# Shaping a minibinder against a FeoA-like domain

Target sequence: MLTNLNQATVRQWHRIAAHSAHHPRLLELGFLPLENVRVLQRSWFKTGALVVQVGDAVFGLRPDEAVQIEVHPHHEALAEPIAA

Starting binder sequence: NDDDEEALLALARALLLVIAVIEGGNDDDEREFRRRMRRAVRQFVRAERRFRKSSKKKLRIRIEALADDRERKYLREFRRLERRYRRRDDDDD

Backbone model:
Amino acid sequence: MLTNLNQATVRQWHRIAAHSAHHPRLLELGFLPLENVRVLQRSWFKTGALVVQVGDAVFGLRPDEAVQIEVHPHHEALAEPIAA
Amino acid sequence: NDDDEEALLALARALLLVIAVIEGGNDDDEREFRRRMRRAVRQFVRAERRFRKSSKKKLRIRIEALADDRERKYLREFRRLERRYRRRDDDDD
């Protein structure tokens, strides 16, 4: 299901959608299409930031930045053998 | 492993504290801001060291937000204090 980084489930890996149209500055920081990303922690204040991990970097983002980044849950196709 | 994840989450919480101080900087007077920032940076540096002890992975930690220019000066103060505390104990007197 497509969502945005501001609404992504905390601690769950997501992947940035190939067509995400977020601000170019976020691209320069490393929020690239198809990149692995997750929210590590949310502020419990509504105006607070998120701490996100993208690749090997950890950033603080504001909600109005995170909402621009379209993501979908990262599924581990190679990591999960089918249990009988 | 579990220790790595807990250390990473503690680091994330310390980073949120720093960000909260930066976001509140316009509401604080200078003395109160410096006091809050010193505490936040101290906790952040300790959390970062703990994470590096427990993890073989190298992460770049960067505070970045699309904030106005005033918050950028608070980010510079964070970096200045971080550098001092990485040299450590110059303020334990």
């Amino acid at each position: 299901m497509l969502t945005n980084l501001n609404q992504a489930t905390v601690r769950q890996w997501h992947r940035i959608a190939a067509h995400s149209a977020h601000h170019p500055r976020l691209l320069e920081l490393g929020f690239l299409p198809l990149e692995n990303v997750r929210v590590l922690q949310r502020s419990w204040f509504k105006t607070g930031a998120l701490v996100v991990q993208v690749g090997d970097a950890v950033f603080g983002l504001r909600p109005d930045e995170a909402v621009q980044i379209e993501v979908h849950p990262h599924h581990e196709a190679l990591a999960e053998p089918i249990a009988a | 492993n579990d220790d790595d994840e807990e250390a990473l989450l503690a680091l994330a919480r310390a980073l949120l504290l720093v960000i909260a101080v930066i976001e509140g900087g316009n509401d604080d007077d200078e003395r109160e801001f410096r006091r809050r920032m010193r505490r936040a940076v101290r906790q952040f540096v300790r959390a970062e060291r703990r994470f590096r002890k427990s993890s073989k992975k190298k992460l770049r930690i960067r505070i970045e937000a699309l904030a106005d220019d005033r918050e950028r000066k608070y980010l510079r103060e964070f970096r200045r204090l971080e550098r001092r505390y990485r040299r450590r104990d110059d303020d334990d007197d």

The target is a ferrous iron transporter FeoA-like domain-containing protein from Comamonadaceae. The 93-residue binder lays its first helix across target Leu40 and Val51, while a binder strand pairs with the target's backbone around Val58. All structures here are models, so every effect on binding is a prediction, not a measurement.

Residues belong to the binder unless assigned to the target. Each mutant is made from, and compared with, the best design so far, called the current lead.

## The helix face and the paired strand

The first mutation, p.Leu9Phe, replaces a helix leucine resting on target Arg11 and Leu40. According to the prediction, this mutant binds better than the starting design, and it becomes the current lead. Phenylalanine keeps both partners and may cover them more fully.

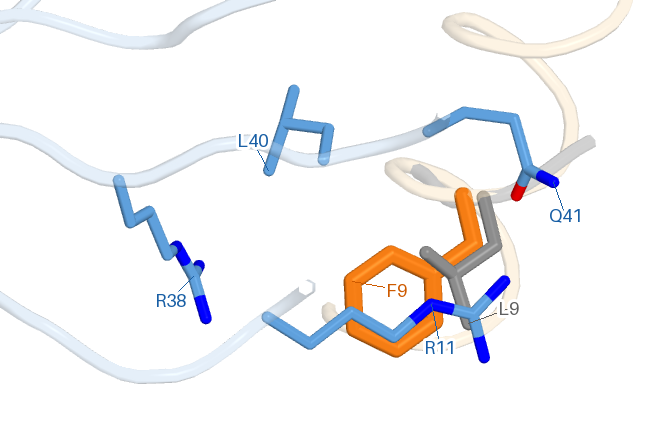
Close-up of p.Leu9Phe with target Arg11 and Leu40, showing the old side chain in gray, the new one in orange and target residues in blue. Only one of the repeated predictions is pictured each time, with dashes for its possible hydrogen bonds; some don't hold up in repeat predictions, and the text doesn't count them.

Mutant p.Phe9Leu + p.Glu71Thr alters that phenylalanine and a third-helix glutamate salt-bridged to target Arg62. The pair likely makes the binder neither tighter nor looser, so the current lead stays. Thr71 only grazes the arginine, but Asp68 now pairs with it, perhaps compensating.

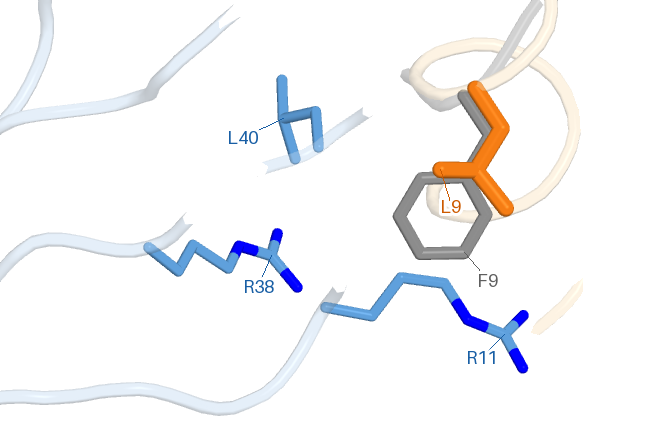
Close-up of p.Phe9Leu with target Arg11, Arg38 and Leu40.

In p.Arg62Gly + p.Glu64Val, the old strand arginine lies against target Phe59 and makes backbone hydrogen bonds to target Val58 and Gly60; the loop glutamate has no stable partner. In the model, this mutant outperforms the current lead and replaces it. Gly62 retains both bonds, while Val64 nestles among target Leu26, Leu29, Phe59, Leu61 and Glu65 and bonds to the target's Gly60 backbone. Valine plausibly suits this largely nonpolar patch, and glycine may ease the approach, but their contributions cannot be separated.

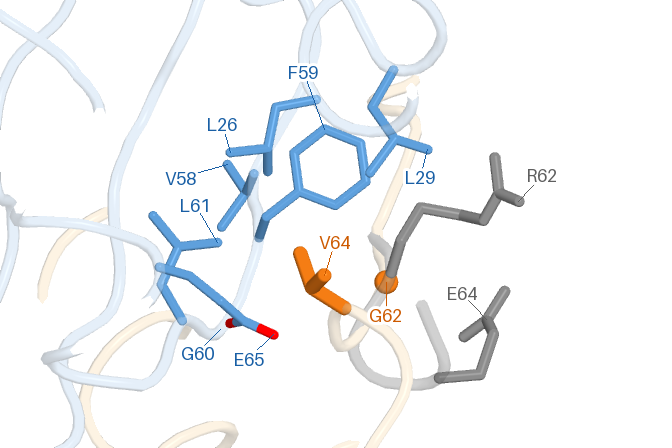
Close-up of p.Arg62Gly + p.Glu64Val with target Leu29, Phe59 and Leu61, the old binder laid onto the new pose.

Mutant p.Ala12Leu + p.Leu16Lys changes the helix face, where Ala12 meets target Leu40 and Val51, and Leu16 spans target Gln41 to Ser43 and Ala49 to Val51. It is dropped, with far worse predicted binding. Leu12 keeps its partners, but Lys16 touches only target Gln41 and Val51. Crowding at 12, a charge at 16, or both may be responsible.

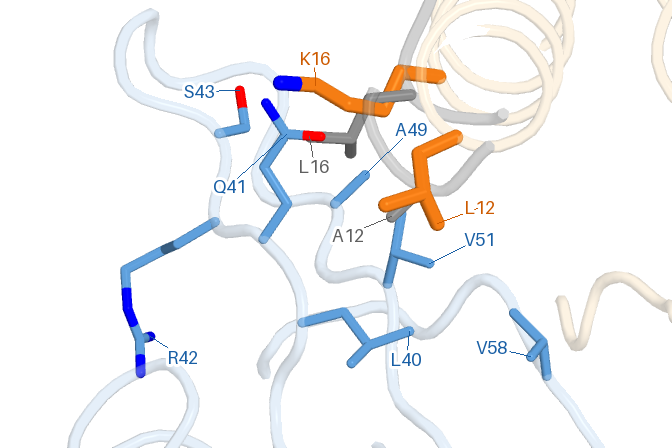
Close-up of p.Ala12Leu + p.Leu16Lys with target Leu40, Gln41 and Val51.

Mutant p.Gly62Arg + p.Val64Asp replaces the backbone-paired glycine and the valine in the nonpolar patch. Should the binder carry both mutations, its predicted affinity falls. Arg62 lacks the bond to target Gly60, and Asp64 finds no lasting contact, as might be expected of a carboxylate facing hydrocarbon.

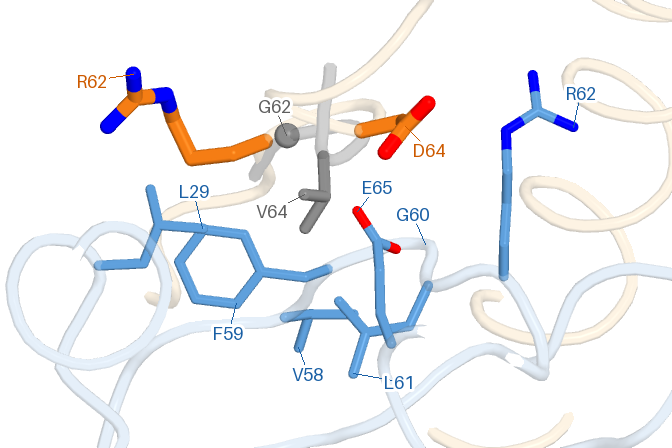
Close-up of p.Gly62Arg + p.Val64Asp with target Phe59, Gly60 and Leu61.

## Around target Leu40, Asp56 and Arg62

In p.Leu8Phe + p.Leu59Arg, the original leucines touch target Leu40 and Asp56, respectively. According to the prediction, the mutant binds far worse than the current lead. Phe8 additionally reaches target Gln53 and Val58, and Arg59 stays against the aspartate, but the backbone bond from Arg60 to target Asp56 disappears. The added bulk may disturb strand pairing.

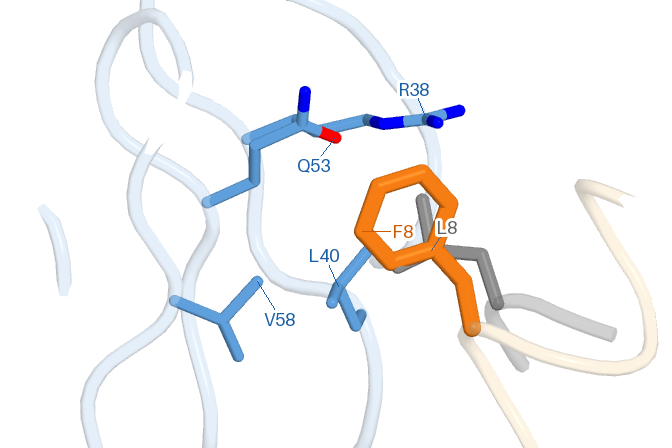
Close-up of p.Leu8Phe with target Leu40, Gln53 and Val58.

Mutant p.Ala12Met + p.Arg60Ile alters the alanine over target Leu40 and Val51, and a strand arginine that pairs with target Asp56 and Val58, touches target Ala57 and hydrogen-bonds to the target's Leu29 backbone. Together they likely make a far looser binder. The model yields no reliable binding arrangement, so contacts cannot explain the result.

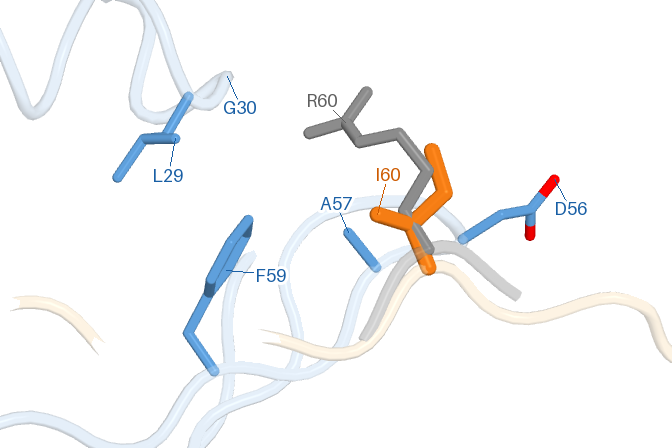
Close-up of p.Arg60Ile with target Leu29, Asp56 and Ala57.

In p.Leu15Ala + p.Glu23Lys, the old leucine contacts target Val51 and the glutamate hydrogen-bonds to target Thr47. As modelled, the mutant underperforms the current lead. Ala15 still reaches the valine, but Lys23 loses the hydrogen bond and sits near target Arg62, where like charges probably repel.

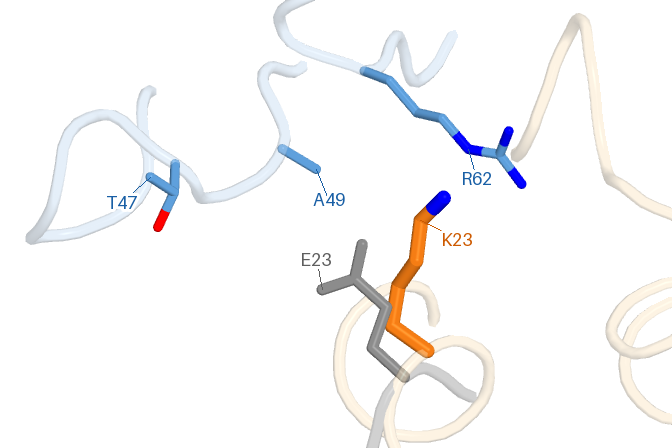
Close-up of p.Glu23Lys with target Thr47, Ala49 and Arg62.

## The periphery and the strand entry

Mutant p.Asn26Asp + p.Glu30Pro changes a loop residue and a second-helix residue, neither in steady contact with the target. It is kept as the current lead, with better predicted binding. The new residues also stay clear of the target, although Glu23 now leans on target Arg62 and Leu66 on target Leu26. The effect is presumably indirect, perhaps through the shape of the turn between helices.

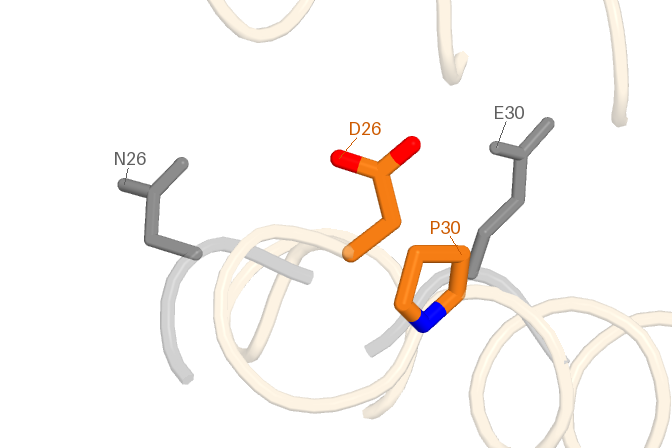
Close-up of p.Asn26Asp + p.Glu30Pro, the old binder laid onto the new pose, with no target residue near enough to draw.

Mutation p.Arg60Met replaces the arginine that reaches the target's Leu29 backbone. With methionine here, affinity is expected to fall. Pairing with target Asp56 and Val58 survives and contact with target Phe59 appears, but the Leu29 bond is lost, and target Gly60 pairs with Ile63 and Ala65 instead of Gly62. Arginine's long hydrogen-bonding side chain may help position the strand.

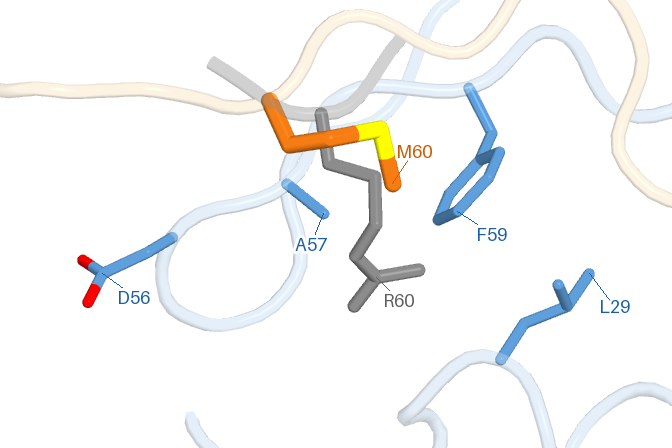
Close-up of p.Arg60Met with target Leu29, Ala57 and Phe59.

Mutant p.Leu59Thr + p.Arg60Thr changes that arginine and the leucine lying on target Asp56. The prediction has it binding worse than the current lead. Thr59 only brushes the target, Thr60 lacks the bond to target Leu29, and the pairing shifts as it does with methionine, consistent with a positioning role for arginine.

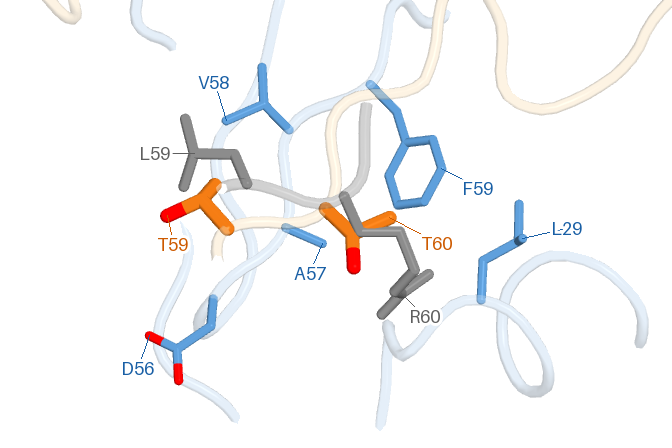
Close-up of p.Leu59Thr + p.Arg60Thr with target Leu29, Asp56 and Val58.

Mutant p.Glu23Gln + p.Leu59Tyr replaces the same leucine and the glutamate, which now engages both target Thr47 and Arg62. The combination likely loosens binding. Tyr59 finds no partner beyond target Asp56, while neutral Gln23 gives up the hydrogen bond and salt bridge, a plausible source of the loss.

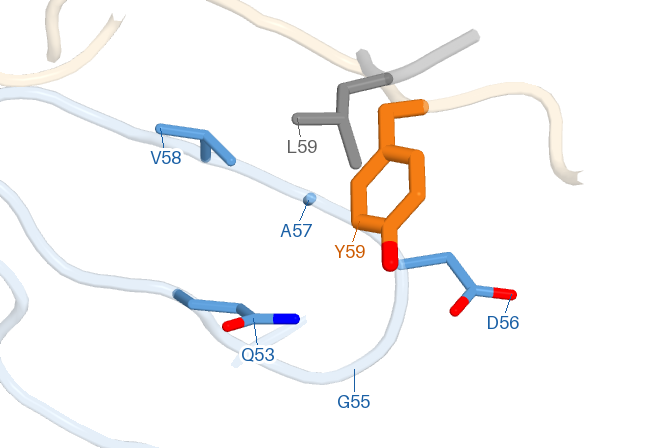
Close-up of p.Leu59Tyr with target Gln53, Asp56 and Val58.

In p.Glu5Lys + p.Val64Thr, the original glutamate forms a salt bridge with target Arg38, and the valine sits against target Phe59, Leu61 and Glu65. The computed result falls far short of the current lead. Neither replacement holds a contact. Charge reversal and a hydroxyl in the nonpolar patch could each be costly.

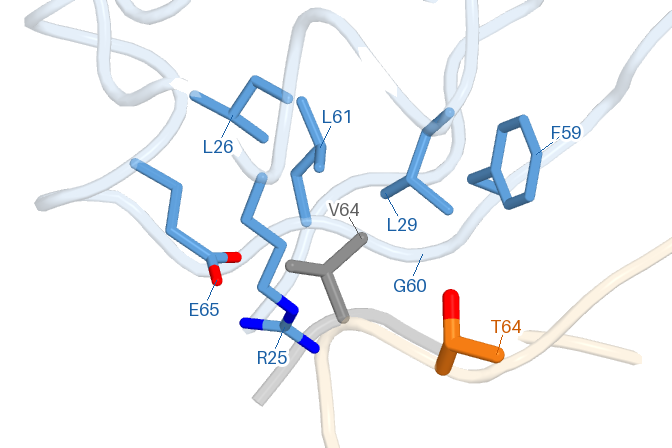
Close-up of p.Val64Thr with target Phe59, Leu61 and Glu65.

Mutation p.Gly62Asp adds a side chain where the backbone pairs with target Val58 and Gly60. This mutant is discarded, its predicted binding far worse. Like arginine in the earlier double mutant, aspartate meets target Phe59 and lacks the Gly60 bond, suggesting that close pairing leaves little room for a side chain.

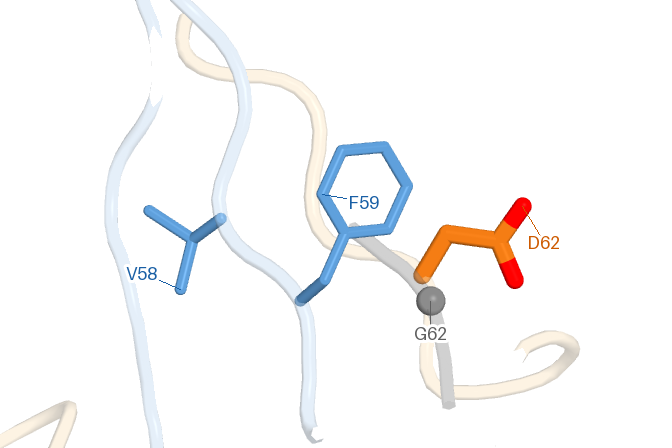
Close-up of p.Gly62Asp with target Val58 and Phe59.

## Along the margins of the interface

Mutation p.Phe9Gln removes the ring lying on target Arg11 and Leu40. With glutamine here, predicted affinity holds steady, and the current lead stays. Gln9 hydrogen-bonds to target Gln41, which may offset the lost packing, so an aromatic ring appears optional.

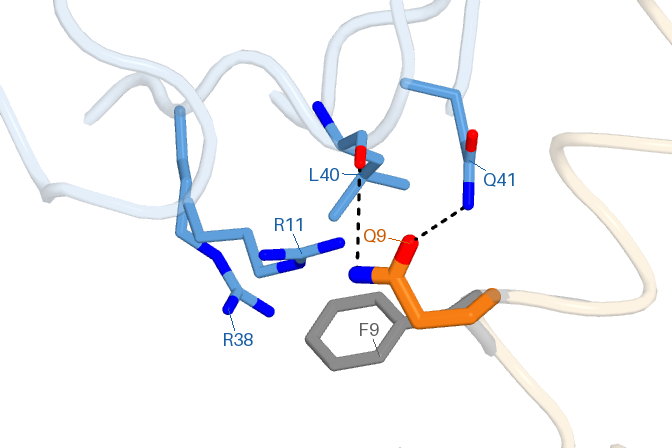
Close-up of p.Phe9Gln with target Arg11, Leu40 and Gln41.

Mutation p.Lys57Arg changes a loop lysine with no regular target partner. According to the prediction, the mutant binds worse than the current lead. Arg57 gains a salt bridge to target Asp56, so the contacts do not explain the decline.

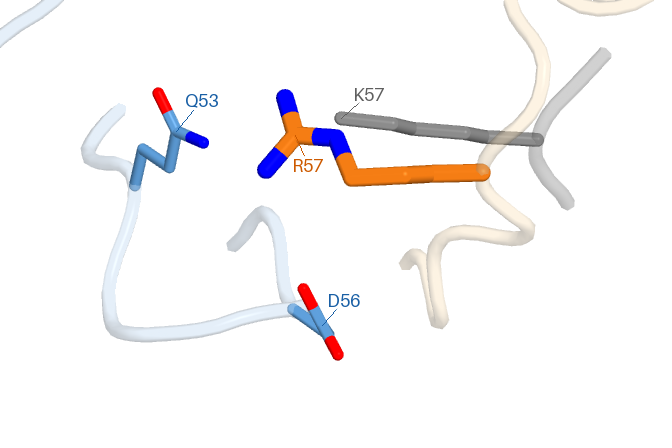
Close-up of p.Lys57Arg with target Gln53 and Asp56.

In p.Arg13Gln + p.Ile63Tyr, the old arginine rests on target Gln41 near the like-charged target Arg11, and the isoleucine skims target Gly60 and Arg62. The pair likely makes a much looser binder. Gln13 hardly reaches the target, Tyr63 takes over from Gly62 in pairing with target Gly60, and Glu23 loses its salt bridge. The interface seems to rearrange, through either mutation or both.

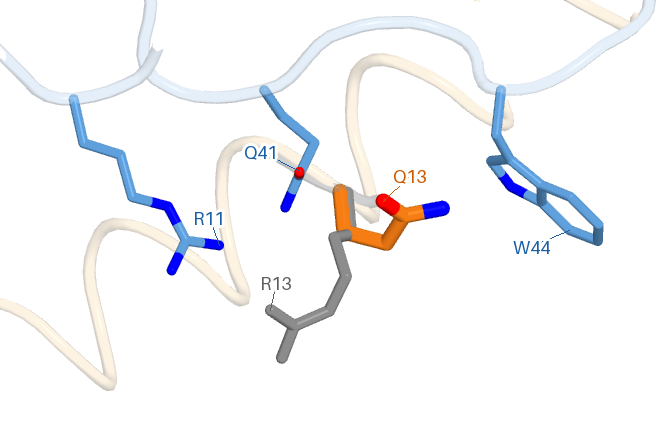
Close-up of p.Arg13Gln with target Arg11, Gln41 and Trp44.

Mutation p.Ile22Lys replaces a helix isoleucine that only grazes target Arg62. In the model, it greatly underperforms the current lead. Lys22 makes no lasting contact, and neighboring Glu23 loses its salt bridge to that arginine. The added positive charge may upset this pairing or the binder's own packing.

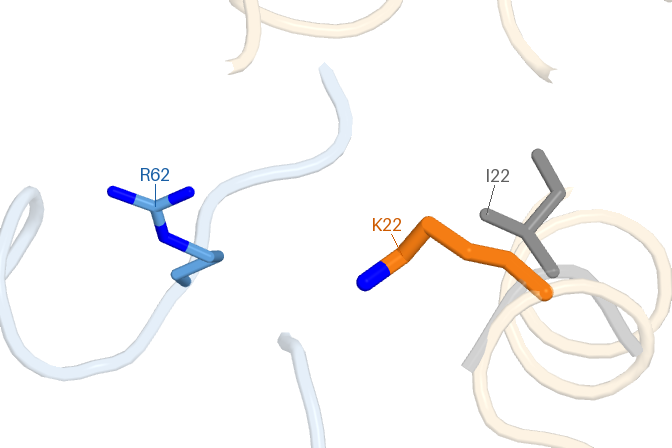
Close-up of p.Ile22Lys with target Arg62.

Mutation p.Arg13Ala shortens the arginine lying on target Gln41 beside target Arg11. The mutant is set aside, with worse predicted binding. Alanine keeps the Gln41 contact and removes the like-charge pairing, yet Arg60 loses its bond to target Leu29 and the strand's backbone contacts change. Arg13 may help seat the whole binder, although local contacts do not show how.

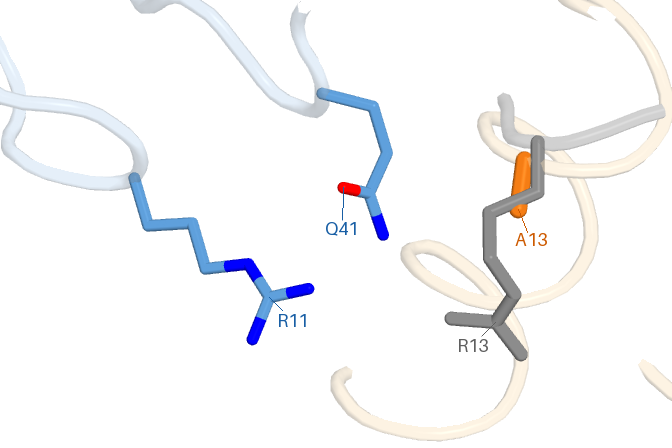
Close-up of p.Arg13Ala with target Arg11 and Gln41.

## What the target asks of a binder

The best design carries p.Leu9Phe + p.Asn26Asp + p.Glu30Pro + p.Arg62Gly + p.Glu64Val. It is predicted to bind far better than the starting design, with a confidently modelled interface.

Final binder sequence: NDDDEEALFALARALLLVIAVIEGGDDDDPREFRRRMRRAVRQFVRAERRFRKSSKKKLRIGIVALADDRERKYLREFRRLERRYRRRDDDDD

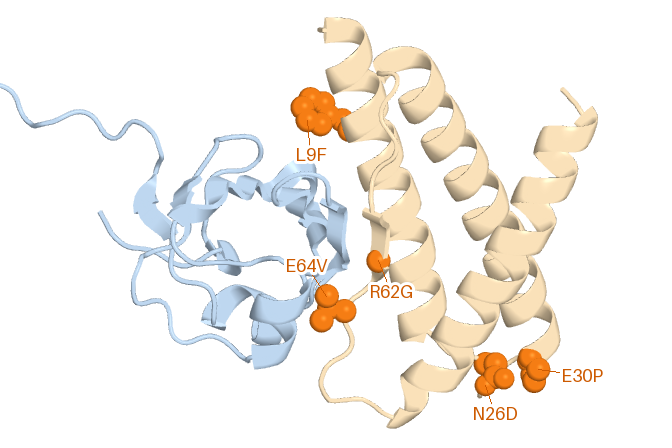
The final complex, with the target pale blue, the binder pale orange and side chains that differ from the start as orange spheres.

The predictions favor a helix lying closely over target Leu40 and Val51, with small Ala12 among leucines 8, 15 and 16, although these positions are tested only in combinations. Position 9 accepts phenylalanine or glutamine, while 13 does best with arginine. Along the strand, they favor Arg60 reaching the target's Leu29 backbone, glycine at 62 for close pairing, and nonpolar Val64 against target Phe59 and Leu61. Glutamates at 5 and 23 complement target Arg38 and Arg62, whereas Glu71 seems replaceable. Asp26 and Pro30 together appear to help from outside the interface.

The models argue against lysine near the target's arginines, polar residues at 64, charged side chains at 62 and extra bulk at 12. A new contact alone is no assurance of tighter predicted binding, especially if the strand pairing shifts to accommodate it.